Interface edits in a nanobody designed against a histone acetyltransferase

The target was a histone acetyltransferase from Halorubraceae, with the sequence: MTGGQAEQRPLADLHPSQLLVSAEKLRGVLDWLDADDPDPEPLPYLEPVEDVGLDPGTVDSGRVVLADGHTRALAAALSGAETVPVVRDPDRDDLSMDIYRACLGWCVEAGVRRPGDLVGRVVSDDRFRAEWVERCQALAGD

The starting nanobody, numbered sequentially along its chain, was: QVQLVESGGGLVQAGGSLRLSCAASGSIFTFDSAGWYRQAPGKQRELVAAIRGYIRIKYADSVKGRFTLSRDNAKNTVYLQMNSLKPEDTAVYYCNVRDIVPYWGQGTQVTVSS

The two are predicted to dock like this:
């Protein structure tokens, strides 16, 4: 409730922490958004990007790390949304910011800095699983 | 749509182990989150373990160190390895996966005898 209340933010203020998007999931999200009564959950965000420990000037201040929901964020960008409902991630105290710093760095190196930049990162679900999901799990599970 | 097939439940003595499986099929691909909940008679359903964002695993305090959640991405399957089982682990265990909306399995009974 507190701190978890949804608010509206410019979509471009959400810095991705996921480098790839599954094409099959994107189609599913887009179909769902065309439904008669969609009720999208707020997108969870974490720390301001300048606070995750990347070199100064690497990221634009005033943006926040998108914790989850990257497919929905891309779908919103493709649909022309300027703002989206967001929420402070309720599980943020359980997260390793070192892992998010690494993921954010990969996105920056690839030129992925806002949700719309993910349009060039849409891949088959098989590639998404092999090249993103397993990569992240290897990082976490050392 | 999405279909969830749960397996691996049963009767086991205290101190024993079971491995639950949940295979997702249909139109689901790589889920955003997946996990297990349980409900004992007369109690509310409670989280046991869940993966969110592919690397964020949360366990209920009562199962930490005894249960391990894992996924086989190629088989679209999530597992719950339950070790050092106790009678208080007795419950119906439900698989849950989430893409845009949550999908639930029908449940599998786990009974731990003294």
């Amino acid at each position: 409730m507190t701190g978890g209340q949804a608010e509206q933010r410019p979509l471009a203020d959400l810095h991705p922490s996921q480098l790839l998007v599954s094409a099959e999931k994107l189609r599913g999200v887009l179909d769902w958004l065309d439904a008669d009564d969609p009720d999208p959950e707020p997108l969870p965000y974490l720390e301001p990007v300048e606070d995750v420990g990347l070199d100064p000037g690497t990221v634009d201040s005033g943006r926040v790390v998108l914790a989850d929901g990257h497919t929905r964020a891309l779908a919103a960008a493709l649909s022309g949304a300027e703002t989206v409902p967001v929420v402070r991630d309720p599980d943020r105290d359980d997260l390793s910011m070192d892992i998010y710093r690494a993921c954010l760095g990969w996105c920056v190196e690839a030129g992925v800095r806002r949700p719309g930049d993910l349009v060039g990162r849409v891949v088959s679900d098989d590639r998404f699983r092999a090249e993103w999901v397993e990569r992240c799990q290897a990082l976490a599970g050392d | 749509q999405v279909q969830l097939v749960e397996s691996g439940g049963g009767l086991v003595q205290a101190g024993g182990s079971l491995r639950l499986s949940c295979a997702a099929s249909g139109s689901i691909f790589t889920f955003d989150s997946a996990g297990w909940y349980r409900q004992a008679p007369g109690k509310q359903r409670e989280l046991v373990a869940a993966i969110r964002g592919y690397i964020r695993i949360k366990y209920a305090d009562s199962v930490k160190g005894r249960f391990t959640l894992s996924r086989d991405n190629a088989k679209n399957t999530v597992y719950l390895q339950m070790n050092s089982l106790k009678p208080e682990d007795t419950a119906v265990y439900y698989c849950n996966v989430r893409d845009i909306v949550p999908y639930w399995g029908q449940g599998t009974q786990v009974t731990v005898s003294s």

All structures and outcomes below were computed rather than measured, and real binding may differ.

For the first variant, F29I in the binder's CDR1, predicted binding to the target was about steady. The phenylalanine had rested against target E24 and D125, whereas the smaller isoleucine reached only E24. Binder Y54 also lost its hydrogen bond to target K25. Neither loss appeared to matter much, and the starting sequence remained the working design.

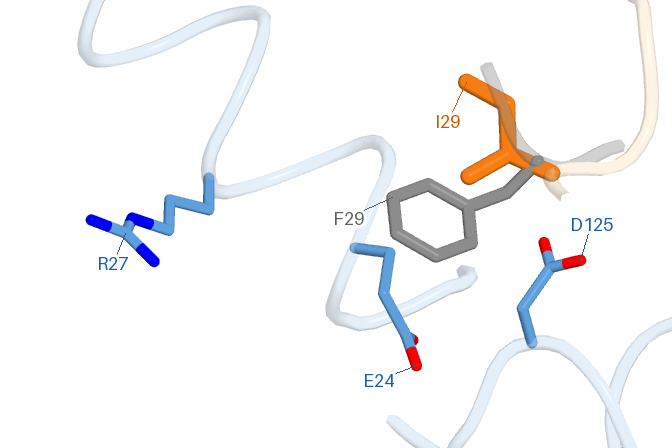
Binder edit F29I, with the old side chain in gray, the new one in orange, and target E24, R27 and D125 in blue. Each close-up shows one of several predicted models, with close polar atoms joined by dashes; the description keeps to bonds found in a majority of the models.

With F29M and the CDR2 edit G53N, the modelled interaction was reinforced. Methionine kept the contacts with target E24 and D125 and added K25. Where glycine had only grazed target D68, asparagine lay against it and formed hydrogen bonds to target Y100 and the backbone of A67. Filling this polar site plausibly helped, although the contributions of the edits could not be separated. Both entered the working design.

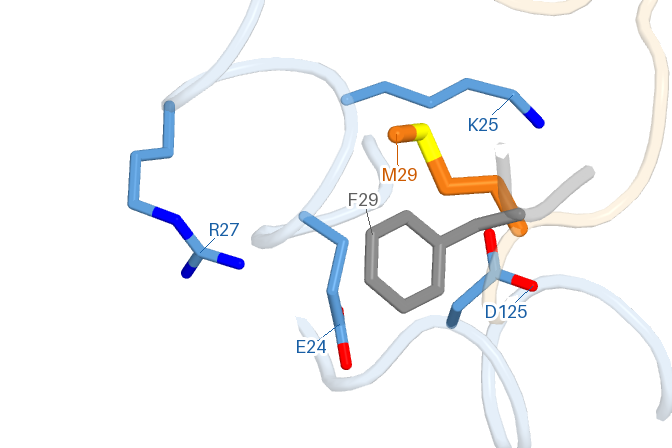
Binder edit F29M beside target E24, K25, R27 and D125.

The next variant combined N53R and I55T, and its predicted hold on the target was far looser. Arginine retained the bond to the target's A67 backbone but gave up D68 and Y100. Threonine, smaller and more polar than isoleucine, left target I99, C136, Q137 and A140 for L95. The binder shifted, separating its Y54 from target K25, F128 and Q137 and bringing its D32 near the like charge of target D68. Neither edit was kept.

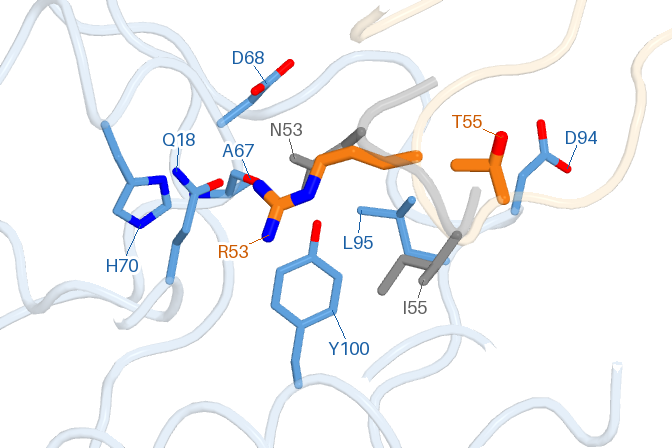
Binder edits N53R and I55T among target A67, D68, L95 and Y100.

With T30Y and Y54W, computed affinity fell far below that of the working design. Binder T30 had hydrogen bonded to target K25 and D125 through its backbone, and to D125 through its hydroxyl, while the bulky tyrosine only brushed them. Tryptophan still met target F128 and V133 but lacked the bonds that binder Y54 had made to target K25 and Q137. The larger rings probably disturbed this polar network, and both were discarded.

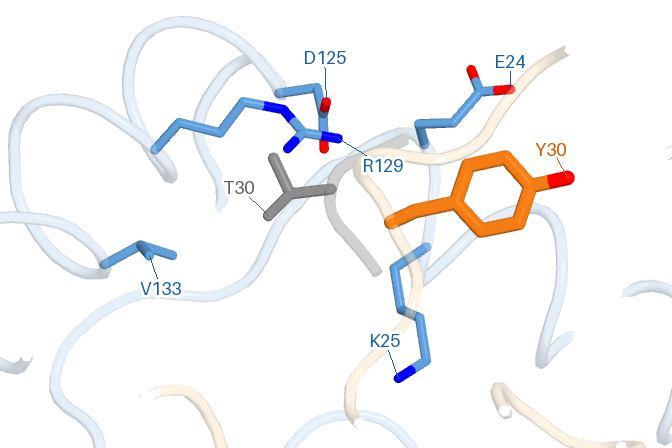
Binder edit T30Y near target K25, D125 and R129.

For N53S, binding was predicted to be lower. Serine made only glancing contact with target A67, D68 and Y100, apparently being too short to reproduce the hydrogen bonds of asparagine. In CDR1, binder M29 parted from target E24 and K25, and binder T30 lost its backbone bond to target D125. This single edit supported a role for the asparagine itself, which stayed in place.

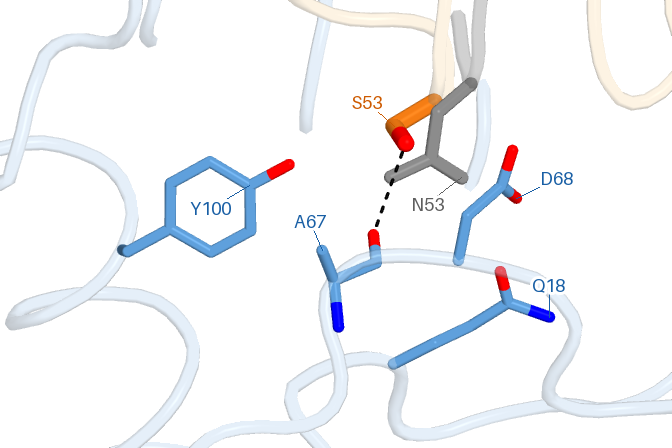
Binder edit N53S with target Q18, A67, D68 and Y100.

As a result of I55F, the predicted interaction was strengthened. Isoleucine had lain across target I99, C136, Q137 and A140, whereas phenylalanine settled against I99 and Y100. An aromatic ring may have suited these hydrophobic neighbours in this version of the binder, although the contacts alone did not show why the exchange was favorable. F55 was carried forward.

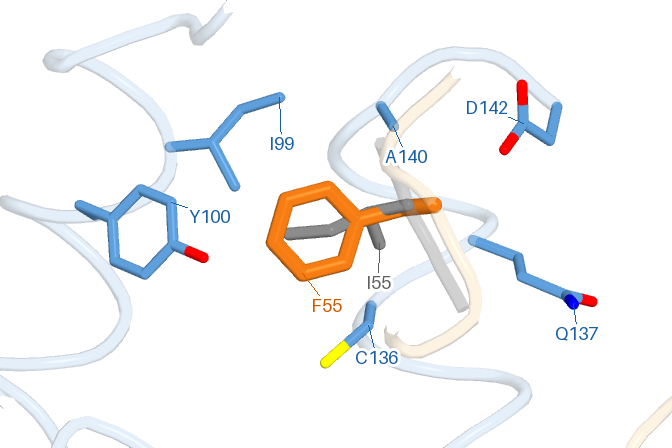
Binder edit I55F among target I99, Y100, C136, Q137 and A140.

When N53M and Y54R were introduced together, the modelled hold was looser. Methionine, unable to supply the side-chain hydrogen bonds of asparagine, moved to target V133 and C136. Arginine left the tyrosine's site at target F128 and V133 and bonded instead to S17, A67 and S96. The binder changed position, and its R56 lost a salt bridge to target D89. The new bonds seemingly failed to compensate, and the variant was set aside.

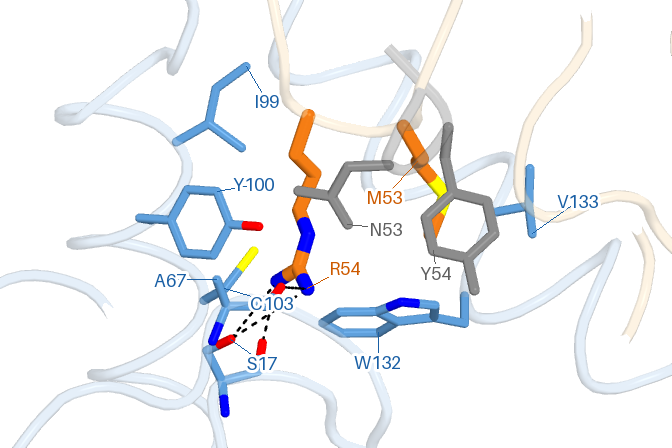
Binder edits N53M and Y54R near target S17, A67, Y100 and V133, with the old binder laid onto the new pose.

The variant carrying I57L and D99N roughly retained the predicted affinity of the working design. Binder I57 had scarcely reached target D94, and leucine found no stable contact. In CDR3, asparagine turned a marginal contact with target K25 into a hydrogen bond, and binder R98 gained a salt bridge to target E41. These additions brought no clear benefit, so the working design was unchanged.

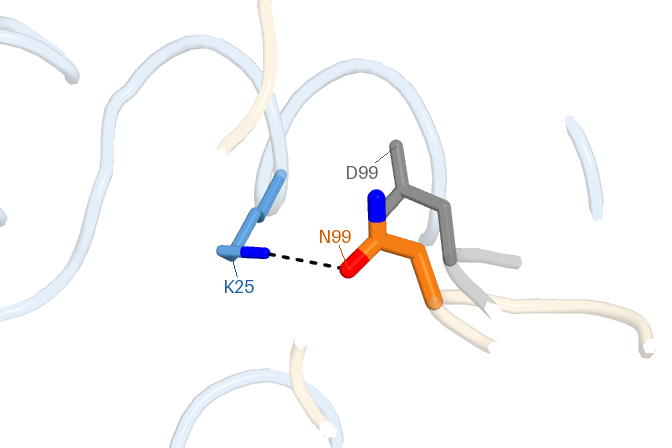
Binder edit D99N beside target K25.

For Y54P with F55V, expected binding was much lower. Proline touched target C136 in place of F128 and V133, and the backbone bond to Q137 disappeared. Valine exchanged target Y100 for C136, Q137 and A140 while keeping I99. Binder N53 also lost its contacts with target A67, D68 and Y100, suggesting that the restricted backbone of proline had distorted the loop. Both edits were dropped.

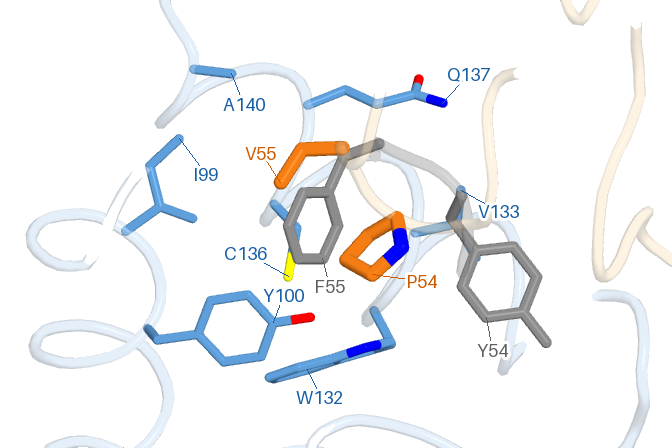
Binder edits Y54P and F55V among target I99, Y100, V133, C136 and Q137.

Owing to Y54G and D99Q, the computed interaction was severely undermined. Glycine preserved the backbone bond to target Q137 but had no side chain to cover F128 and V133. Glutamine, like the aspartate before it, only skimmed target K25. Binder N53 traded its bond to target Y100 for one to D68. Loss of the aromatic ring seemed the likelier cause, and neither edit was adopted.

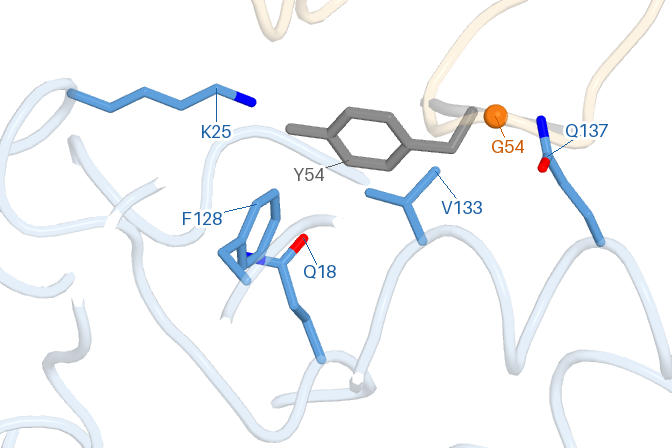
Binder edit Y54G with target K25, F128, V133 and Q137.

Another variant paired Y54I with D99K, and the predicted hold loosened. Isoleucine offered a hydrophobic surface to target V133 and C136 but missed F128 and the bond to Q137. Lysine made passing contact with target E24 instead of K25, and binder T30 lost its backbone bond to target K25. Hydrophobic character alone appeared insufficient to replace the tyrosine, and the working design stood.

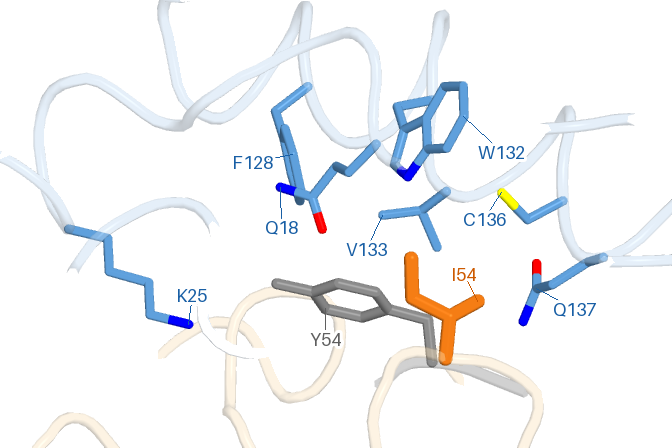
Binder edit Y54I near target F128, V133, C136 and Q137.

With F55I and R56N, modelled affinity was diminished relative to the working design. Isoleucine returned to its earlier site along target I99, C136, Q137 and A140. Binder R56 had formed a salt bridge to target D89 and hydrogen bonds to A67 and Y100, but the short, neutral asparagine kept only the contact with target L95. Since isoleucine had already fared less well than phenylalanine in this background, either edit could have contributed. Both were rejected.

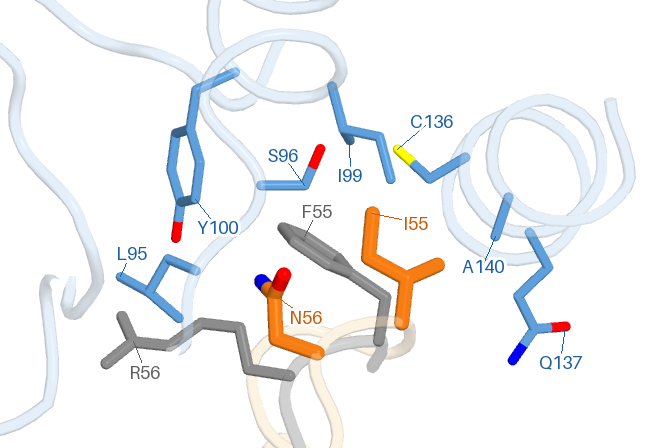
Binder edits F55I and R56N among target L95, I99, Y100, C136 and A140.

For Y54S with F55T, predicted binding was far lower. Small hydroxyl-bearing residues replaced the adjacent rings that had covered target F128, V133, I99 and Y100. The binder could not be placed reliably on the target, so no new contacts could be assigned. Removing so much hydrophobic surface may have left CDR2 without an anchor, and the variant was not pursued.

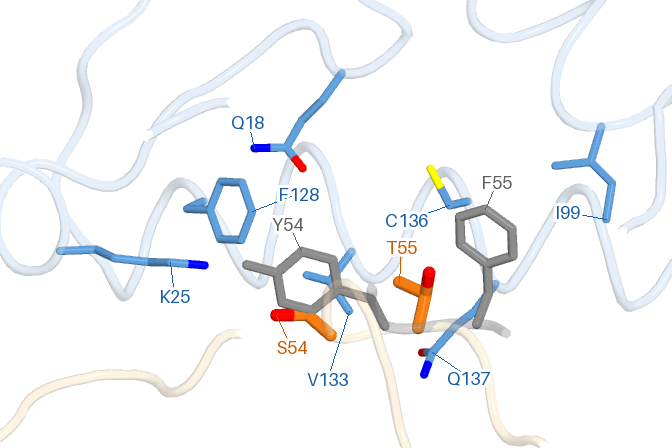
Binder edits Y54S and F55T with target I99, F128, V133 and Q137.

Through D32H, the modelled interaction was reinforced. Aspartate had formed a salt bridge with target K25, whereas histidine lay against target D68 and hydrogen bonded to it. Binder S27 also met target R129, and binder R71 bonded to target Q137. Near the acidic target D68, a hydrogen-bond donor was plausibly more suitable than another negative charge, even at the cost of a salt bridge. H32 joined the working design.

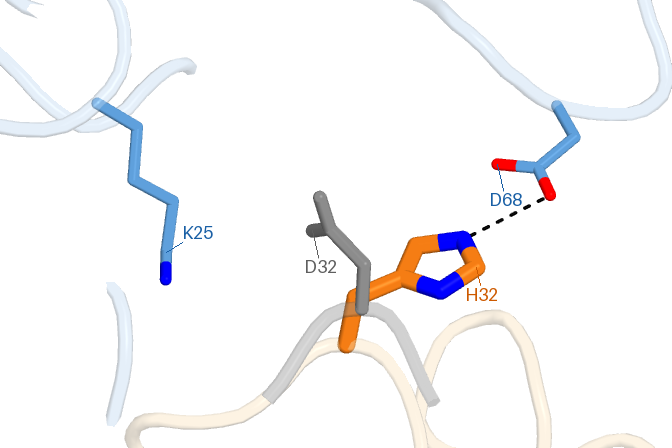
Binder edit D32H with target K25 and D68.

After M29Y and D99Y, the predicted hold was neither clearly tighter nor looser. Binder M29 had by then moved against target R129, V133 and E134, and tyrosine returned this position to E24 and D125. Binder T30 regained bonds to target D125 but lost its bond to K25. At binder position 99, tyrosine gave up the salt bridge that aspartate had come to form with target K25. Gains and losses may have balanced, and neither edit was retained.

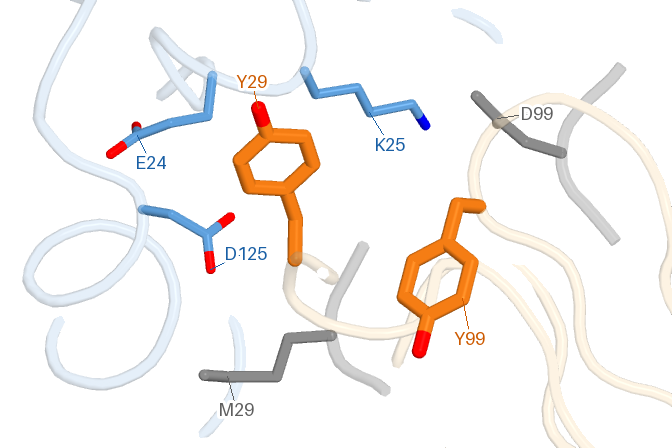
Binder edits M29Y and D99Y near target E24, K25 and D125, with the old binder superimposed on the new pose.

With Y54D alone, computed affinity dropped far below that of the working design. Tyrosine had contacted target K25, F128 and V133 and bonded through its backbone to Q137. Aspartate instead lay among target L95, S96, I99 and Y100, hydrogen bonding to S96, as the binder shifted. A small, charged side chain was presumably ill suited to the largely hydrophobic site of the ring. Binder Y54 was kept.

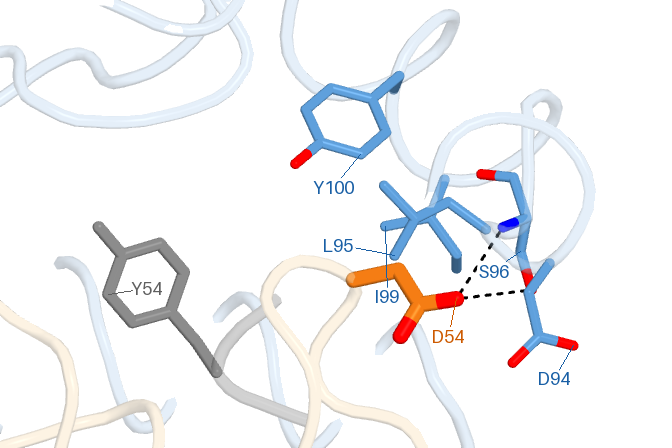
Binder edit Y54D near target L95, S96, I99 and Y100, with the old binder laid onto the new pose.

For F31I with F55I, predicted binding was higher. Binder F31 had made no lasting contact, and its replacement only grazed target K25. Binder I55 left target I99 and Y100, keeping C136 and adding Q137 and A140. Meanwhile binder M29 returned to target E24 and K25, and binder T30 recovered its backbone bond to target D125. The edit at position 31 may have helped CDR1 settle, or binder H32 may have altered the preference at position 55, but neither possibility was isolated. Both edits were accepted.

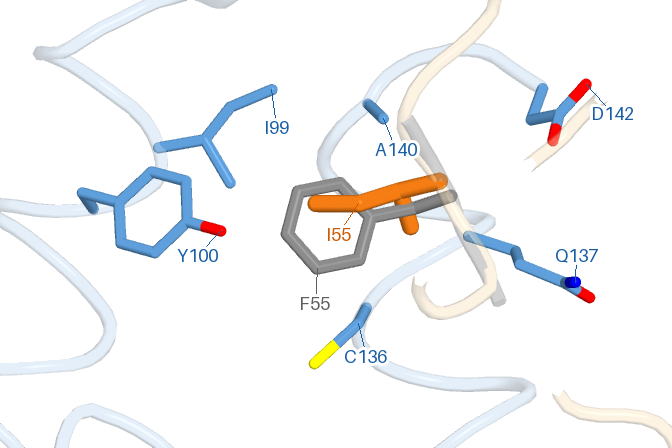
Binder edit F55I among target I99, Y100, C136, Q137 and A140.

This variant was the best overall, with a confidently modelled interface and far better predicted binding than the starting nanobody. It carried F29M, F31I, D32H and G53N, position 55 having returned to isoleucine.

Its sequence was: QVQLVESGGGLVQAGGSLRLSCAASGSIMTIHSAGWYRQAPGKQRELVAAIRNYIRIKYADSVKGRFTLSRDNAKNTVYLQMNSLKPEDTAVYYCNVRDIVPYWGQGTQVTVSS

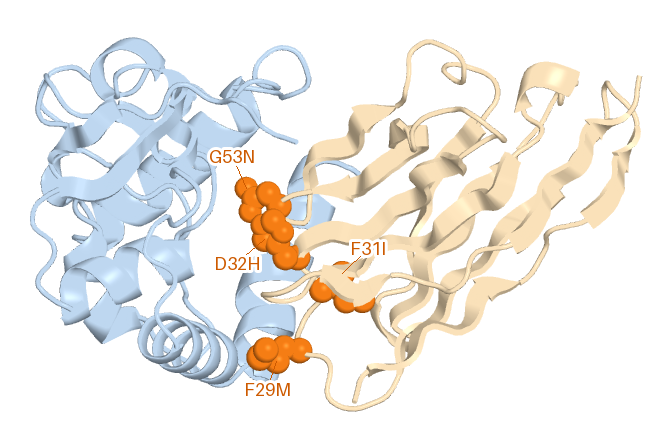
The whole final complex, with the target in pale blue, the binder in pale orange and the side chains that differ from the start as orange spheres.

Taken together, the predictions favored an interface centered on the binder's CDR2. They favored tyrosine at position 54, with its ring against target F128 and V133 and its backbone bonded to Q137. Every variant that replaced it fared worse, although only Y54D did so in isolation. Binder position 53 was best served by asparagine, whose amide reached target A67, D68 and Y100. Position 55 suited a sizeable hydrophobic residue, either isoleucine or phenylalanine according to the surrounding sequence. The basic binder residues R52, R56 and K58 complemented the acidic target patch of D89, D91 and D94, though none was tested alone.

In CDR1, the predictions favored threonine at position 30, bonding to target K25 and D125, and histidine over aspartate at position 32, beside target D68. Binder position 29 tolerated several hydrophobic or aromatic residues, and any benefit of I31 was probably indirect. In CDR3, the unedited binder I100 covered target G28 and V29, while no variant edited at position 99 brought a gain. The predictions argued against replacing binder Y54 or shortening N53 and, less certainly because those edits came in pairs, against a bulky residue at 30, a small polar one at 55 or loss of the charge at 56.